# An antibody Fv against the UPF0102 protein FD169_7

The binder covers a patch of FD169_7, a UPF0102 protein from Bacillota, made up of one face of a helix, several strands and the loops beside them. All structures and binding effects described here come from computation rather than experiment.

Target: MNKQALGQRGEVLACDYLRSTGHHIVCTNYRTRRGEIDIIAIKDGVLTFVEVKYRTDLELGHPAEAITKSKLSKFRITVLEYLQQKEIPAFSDMKFDAITILEYPGQPPQLELFEHILGP

Starting Fv: VH: QVQLVQSGAEVKKPGSSVKVSCKASGGSISDHTVSWVRQAPGQGLEWMGWIMPILRYTNYAQKFQGRVIITADESSNTAYMELNSLKSEDTAVYYCAKKEEVEVYIGGGRRSVFGFIWGQGTMVTVSS VL: DIVLTQTPLSLPVSLGDQASISCRSSQSLVTYDGNTFFHWYLQKPGQSPKLLIYKASNRASGVPDRFSGSGSGTDFTLKISRVEAEDLGVYFCSQDLLLKPLTFGAGTKLELK

In silico complex, binder last:
């Protein structure tokens, strides 16, 4: 597999997880000049904005440790930009989650959901 | 079992301001939207605005734009609504309402869904 | 703004009567994933609104089965099969699609003849 296909593996695993829990994927890789949102999904009228972090080892720390205050600020701004789009889905509430994926060579991926990543 | 407890009744003169508090217990004030809704005596429910603390964003009904300030303070787990330049027409019960998990019966079983929980209300009387 | 038009505004009944309340929305209340965010509340004097029916047809915990909600899209109905004294009060329809103002019907006062 080329680097592009391997680079997308985290998002594929995260989308599969979200679908398995009843979410419908609205879009992936929403980007603006100020930031990006890896996955936007909806379930039960709740629009969920998801950050995906993928690591193959813990040398750079646990994947959840890559979620910094600066990245959360950019994520928040990008959510606000998305919500100003003319043709967004109708919804009743929002969630702001992260999915971390740790995949050691030769082992199944370890996926963890972190809810409510935008504070408090 | 999130509960919202509001500050006590107030009697105010025209031209003054009021600040009503809404303290959450059993959960966070900041994790979902908080709305303020008022009800004049014998009248219906009137939305004043909401705060999305997660997004650091507020939205006010046009009627109240410029007179209302809605805030949330995570350290005290409390939301606030301040209404300025009070008139007699502002005499009402003021409610906070927060999106939270509530139980309903769906498909023969109980499920947690997001719905509003309401504070007990705060009577504000504006009179000469 | 999404306008909710509630009829009737006053509904005099005798105990044991069937009651029916209607609410019409100026636009569809269905979310992208097919859920309808339309609700019924009961408010008794001196109390905050209490949720009765969630998503048009689902009773809140503790609500008797004599209450039923129906409808989809823009037209909704609340029915009480046999009115009891504890059912008297003001009924509001509401919608809570986000980014739009939270809006309510004008209310229906259920009262004894």
């Amino acid at each position: 597999m080329n680097k592009q296909a391997l680079g997308q593996r985290g998002e594929v695993l995260a989308c599969d997880y979200l679908r398995s829990t009843g979410h419908h994927i609205v879009c992936t890789n929403y980007r603006t000049r100020r930031g990006e949102i890896d996955i936007i999904a909806i379930k039960d009228g709740v629009l969920t904005f998801v950050e995906v972090k993928y690591r193959t080892d813990l040398e750079l720390g646990h994947p959840a440790e890559a979620i910094t205050k600066s990245k959360l600020s950019k994520f928040r701004i990008t959510v606000l930009e998305y919500l100003q789009q003319k043709e967004i889905p109708a919804f009743s509430d929002m969630k702001f989650d992260a999915i971390t994926i740790l995949e050691y060579p030769g082992q199944p991926p370890q996926l963890e959901l972190f809810e409510h990543i935008l504070g408090p | 079992q999130v509960q919202l407890v509001q500050s006590g009744a107030e009697v105010k003169k025209p031209g003054s301001s009021v600040k009503v508090s809404c303290k959450a217990s059993g959960g966070s004030i900041s994790d979902h939207t908080v709305s303020w809704v008022r009800q004049a005596p014998g009248q219906g429910l009137e939305w004043m605005g909401w705060i999305m603390p997660i997004l650091r964003y507020t939205n006010y009904a046009q009627k109240f734009q410029g007179r209302v300030i809605i805030t949330a303070d995570e350290s005290s787990n409390t939301a606030y609504m301040e209404l300025n330049s009070l008139k007699s027409e502002d005499t009402a019960v003021y409610y906070c309402a927060k999106k939270e998990e509530v139980e309903v019966y769906i498909g023969g079983g109980r499920r947690s869904v997001f719905g509003f929980i309401w504070g007990q209300g705060t009577m504000v009387t504006v009179s000469s | 703004d999404i306008v909710l038009t509630q009829t009737p505004l006053s509904l005099p009944v005798s105990l044991g009567d069937q009651a029916s309340i209607s609410c019409r929305s100026s636009q569809s209340l269905v979310t992208y994933d097919g859920n309808t965010f339309f609700h019924w509340y009961l408010q008794k004097p001196g109390q905050s609104p209490k949720l009765l029916i969630y998503k048009a047809s689902n009773r809140a915990s503790g609500v008797p089965d004599r209450f039923s909600g129906s409808g989809s899209g823009t037209d909704f109905t609340l029915k009480i099969s046999r009115v009891e004294a504890e059912d008297l009060g003001v009924y509001f329809c509401s919608q809570d699609l986000l980014l739009k103002p939270l809006t309510f019907g004008a209310g229906t006062k259920l009262e004894l003849k």

HC and LC mark the binder's heavy and light chains, and numbering runs sequentially along each chain.

## The target's loops at D44 and S92

LC D33Q+K55Y is predicted to hurt binding badly, and the variant cannot be placed reliably on the target. LC D33, in CDR-L1, hydrogen-bonds to the backbone of target D44 and G45, despite the nearby negative charge, while LC K55 only grazes D44. The longer glutamine may spoil that backbone fit, but the tyrosine could also be responsible.

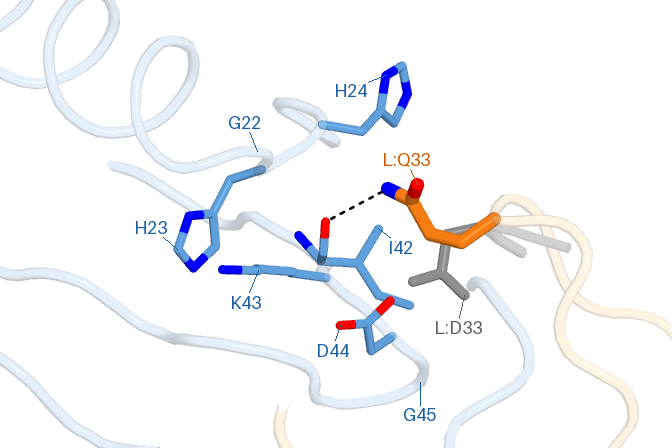
LC D33Q beside target H24 and I42 to G45, with the old side chain gray, the new one orange and the target blue. Throughout, dashed lines are the polar contacts of just the one model drawn; the text counts only contacts that most of the models share.

With HC K99M, the modelled grip loosens sharply, and no dependable pose emerges. This CDR-H3 lysine hydrogen-bonds to both the backbone and side chain of target S92. Methionine has similar reach but no amine, so those bonds probably matter. We keep the starting design.

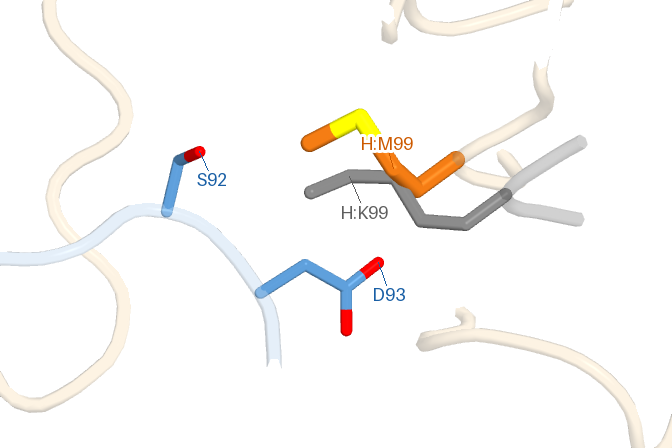
HC K99M near target S92 and D93.

## The heavy chain along the target's helix and strand

Versus the starting design, HC I54L is predicted to be the stronger binder and becomes the working design. Both residues, in CDR-H2, lie against target F96 and L118 and make a backbone hydrogen bond to R76. The unchanged contacts do not explain the gain.

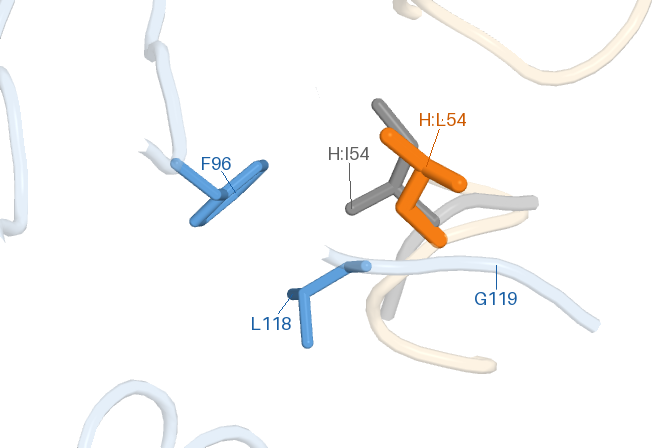
HC I54L with target F96, L118 and G119.

HC H32Y+LC T31M does great harm to predicted binding, leaving the pose uncertain. HC H32 hydrogen-bonds to target D93, and LC T31 rests against target A90. Both replacements are larger and could crowd the interface, but this pair cannot tell us which does.

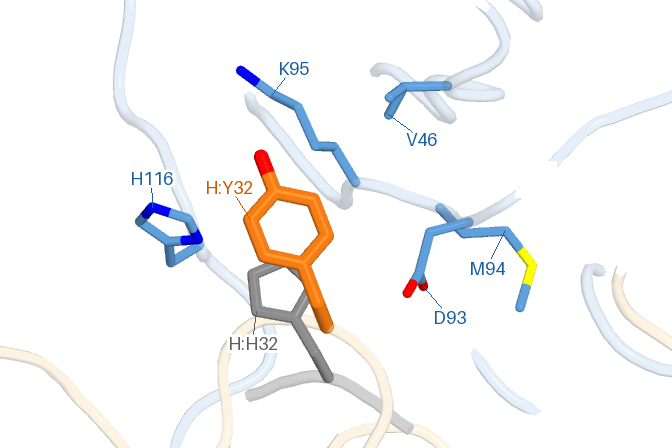
HC H32Y near target V46, D93 to K95 and H116.

The computed grip of HC H32Y+L55A neither tightens nor loosens, so the working design stands. The tyrosine gives up histidine's hydrogen bond but lies along target D93, K95 and H116, and HC T33 now bonds to D93. The alanine keeps target F96 while losing leucine's contacts with V79, L80 and M94. Gains and losses may cancel. Since tyrosine fits here, suspicion for the previous result shifts toward LC T31M.

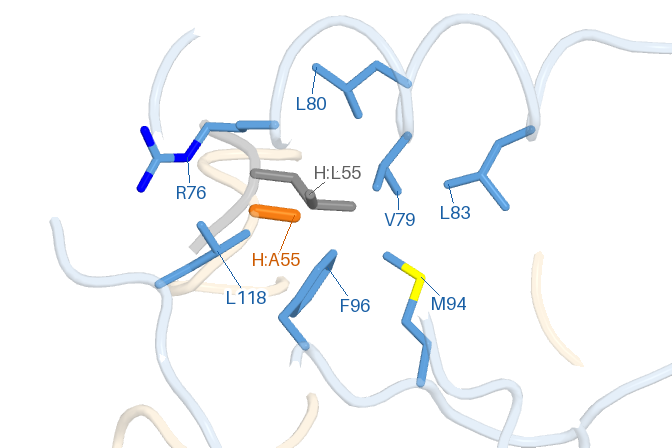
HC L55A facing target V79, L80, M94 and F96.

Against the working design, HC Y57R is expected to be a far weaker binder, with no trustworthy pose. The tyrosine leans on L80 of the target's helix, and a flexible, charged arginine is probably a poor cover for that hydrophobic spot.

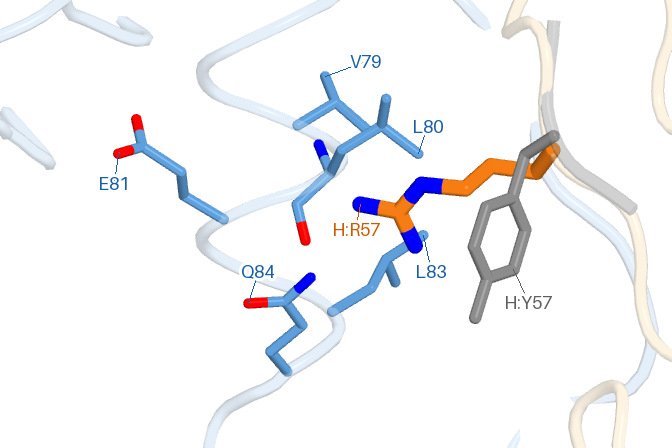
HC Y57R laid onto the earlier design's pose, beside target L80, L83 and Q84.

HC M52Y+L54V helps predicted binding, and both changes are carried forward. HC M52 touches only target M94, whereas the tyrosine also reaches F96 and hydrogen-bonds to D93 and the M94 backbone. The valine keeps target F96 and the backbone bond to R76, though it loses L118 in this model. A ring with a hydroxyl suits this partly greasy, partly polar strand, but the tyrosine's share of the gain is not isolated.

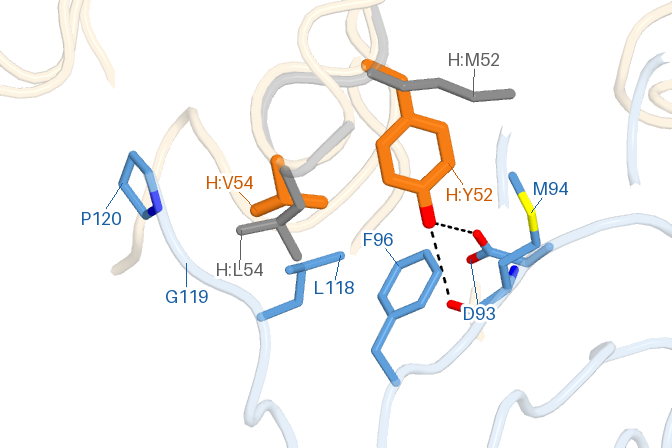
HC M52Y+L54V with target D93, M94, F96 and L118.

The modelled grip of HC R56Y+LC L97A loosens greatly. The tyrosine still touches target R76 and removes a pairing of positive charges, which looks attractive on paper. LC L97 only brushes target F91 and S92, and alanine just F91. However, neighbouring LC D96 loses its backbone bond to S92, and LC F37 shifts from target D44 to A90. The leucine may help shape CDR-L3, though either change could be at fault.

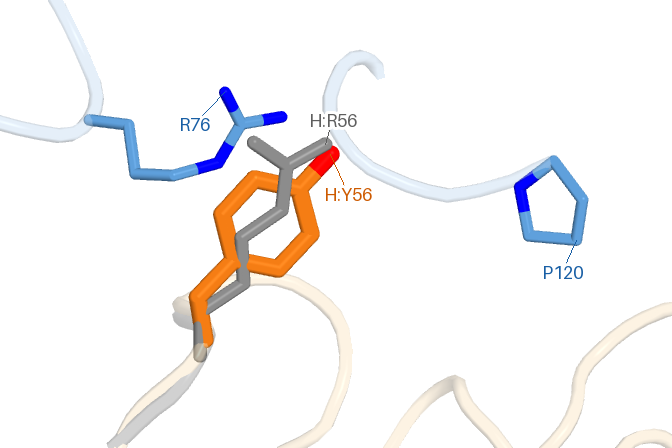
HC R56Y near target R76 and P120.

On its own, HC H32Y probably binds as well as the working design in these predictions, and is not adopted. The ring spreads across target V46, D93, K95 and H116. HC T33 gains hydrogen bonds to D93, but position 32 and HC Y52 lose theirs, so the aspartate seems simply to trade partners.

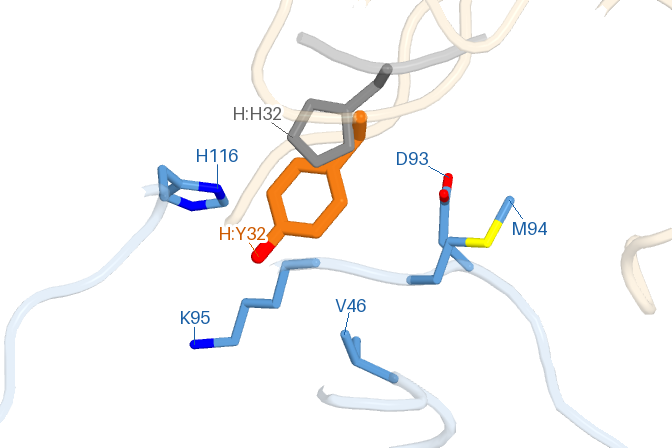
HC H32Y with target V46, D93, K95 and H116.

## CDR-L1 and the target's loops

LC Y32L+F37M is predicted to help binding and joins the working design. The leucine lets go of target H24 and V26 but retains I42, P89 and the backbone-to-backbone bond with A90. The methionine keeps target S92 and gives up D44 and G45. Elsewhere, some hydrogen bonding to S92 disappears and HC H32 settles against D93. These mostly lost contacts do not explain the improvement; perhaps slimmer side chains let the loop seat more comfortably.

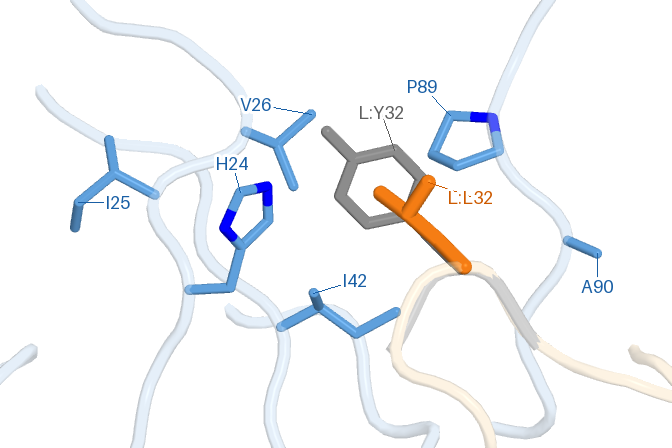
LC Y32L among target H24, V26, I42, P89 and A90.

## Around target F91 to D93

With HC E101I, the computed grip neither tightens nor loosens. The CDR-H3 glutamate has no lasting target contact, while isoleucine reaches target V46 and D93, and HC S112 and F114 pick up D44. The extra contact brings no evident benefit, so the glutamate stays.

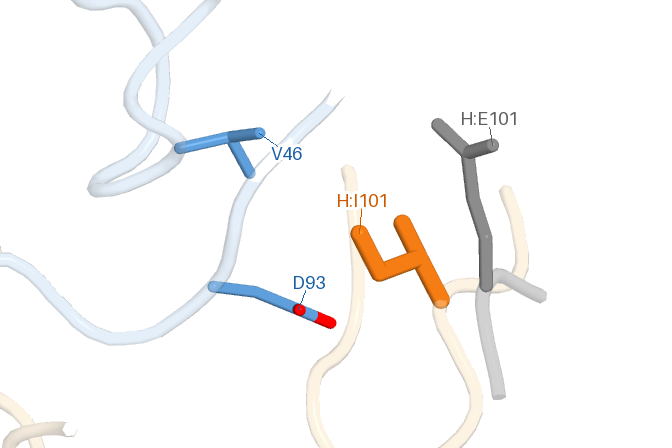
HC E101I near target V46 and D93.

HC F114L is likewise expected to match the working design and is set aside. Phenylalanine sits against target V46, whereas leucine only skims V46 and D93, suggesting that this contact contributes little.

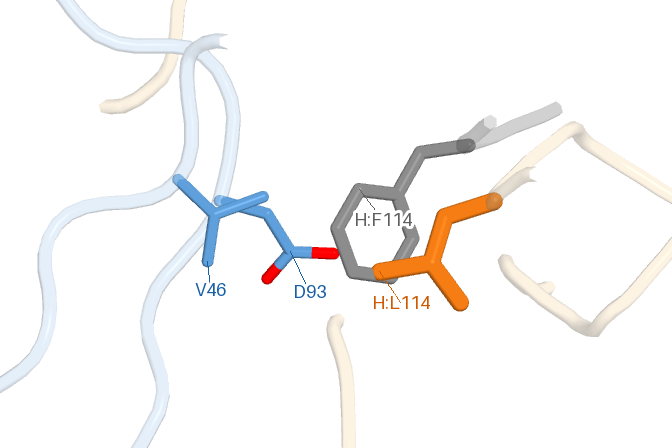
HC F114L beside target V46 and D93.

HC R56D+LC L98M hurts predicted binding. The aspartate removes the like charge near target R76 but forms no stable contact with it. The methionine reproduces leucine's contacts with target F91 through M94, including the backbone bond to F91. HC Y52 loses its bond to target D93, which may contribute, but neither change can be singled out.

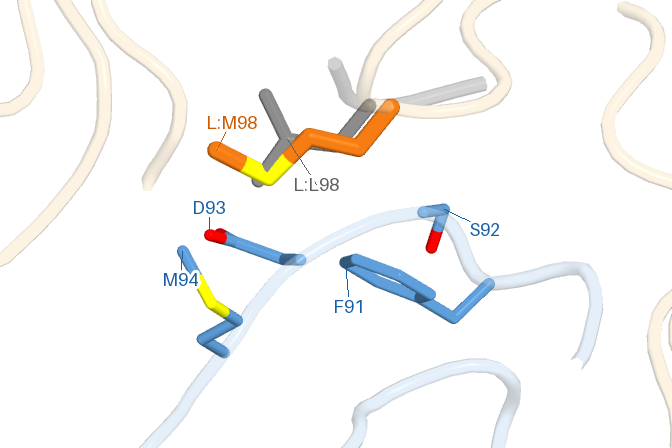
LC L98M along target F91 to M94.

The modelled grip of HC K99R loosens, and the lysine stays. In the working design it both forms a salt bridge with target D93 and hydrogen-bonds to the S92 backbone. Arginine keeps the bridge but loses the backbone bond. Taken with the methionine result, this suggests that the site needs a precisely placed amine as well as a positive charge.

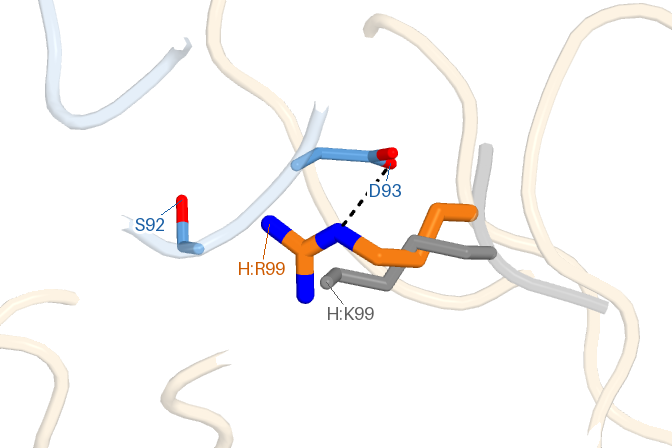
HC K99R with target S92 and D93.

## The whole interface

The best design carries HC M52Y+I54V and LC Y32L+F37M. It has a confidently modelled interface and is predicted to bind far better than the start.

Final Fv: VH: QVQLVQSGAEVKKPGSSVKVSCKASGGSISDHTVSWVRQAPGQGLEWMGWIYPVLRYTNYAQKFQGRVIITADESSNTAYMELNSLKSEDTAVYYCAKKEEVEVYIGGGRRSVFGFIWGQGTMVTVSS VL: DIVLTQTPLSLPVSLGDQASISCRSSQSLVTLDGNTMFHWYLQKPGQSPKLLIYKASNRASGVPDRFSGSGSGTDFTLKISRVEAEDLGVYFCSQDLLLKPLTFGAGTKLELK

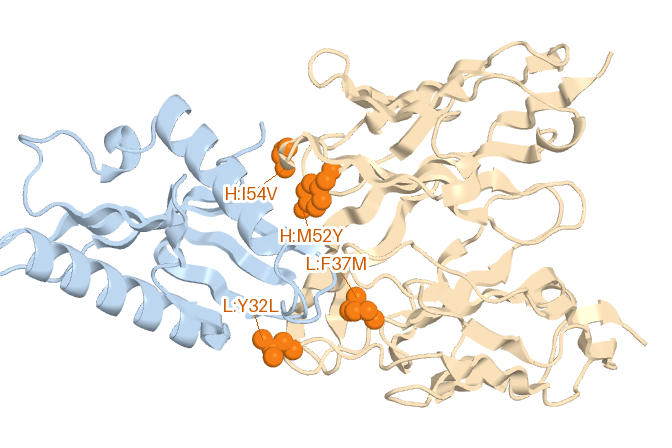
The final complex, target pale blue and binder pale orange, with side chains that differ from the start as orange spheres.

The predictions favor a binder that engages the target's stretch from A90 to M94 through hydrogen bonds. LC L32 and L98 pair backbone to backbone with A90 and F91, lysine at HC 99 links S92 and D93, and tyrosine at HC 52 bonds to D93 and M94. The target's hydrophobic L80, M94 and F96 suit the CDR-H2 combination of aromatic residues at HC 52 and 57 and aliphatic ones at 54 and 55. At the target's D44 loop, the favored design keeps LC D33 against the backbone and HC R111 in a salt bridge, with leucine and methionine at nearby LC 32 and 37.

The clearest changes to avoid are methionine or arginine at HC 99 and arginine at HC 57. Changes at HC 56 and LC 31, 33, 55, 97 and 98 deserve caution, although their predicted losses come only from pairs. The substitutions tried at HC 32, 101 and 114 are tolerated, but extra contact around target V46 brings no predicted gain.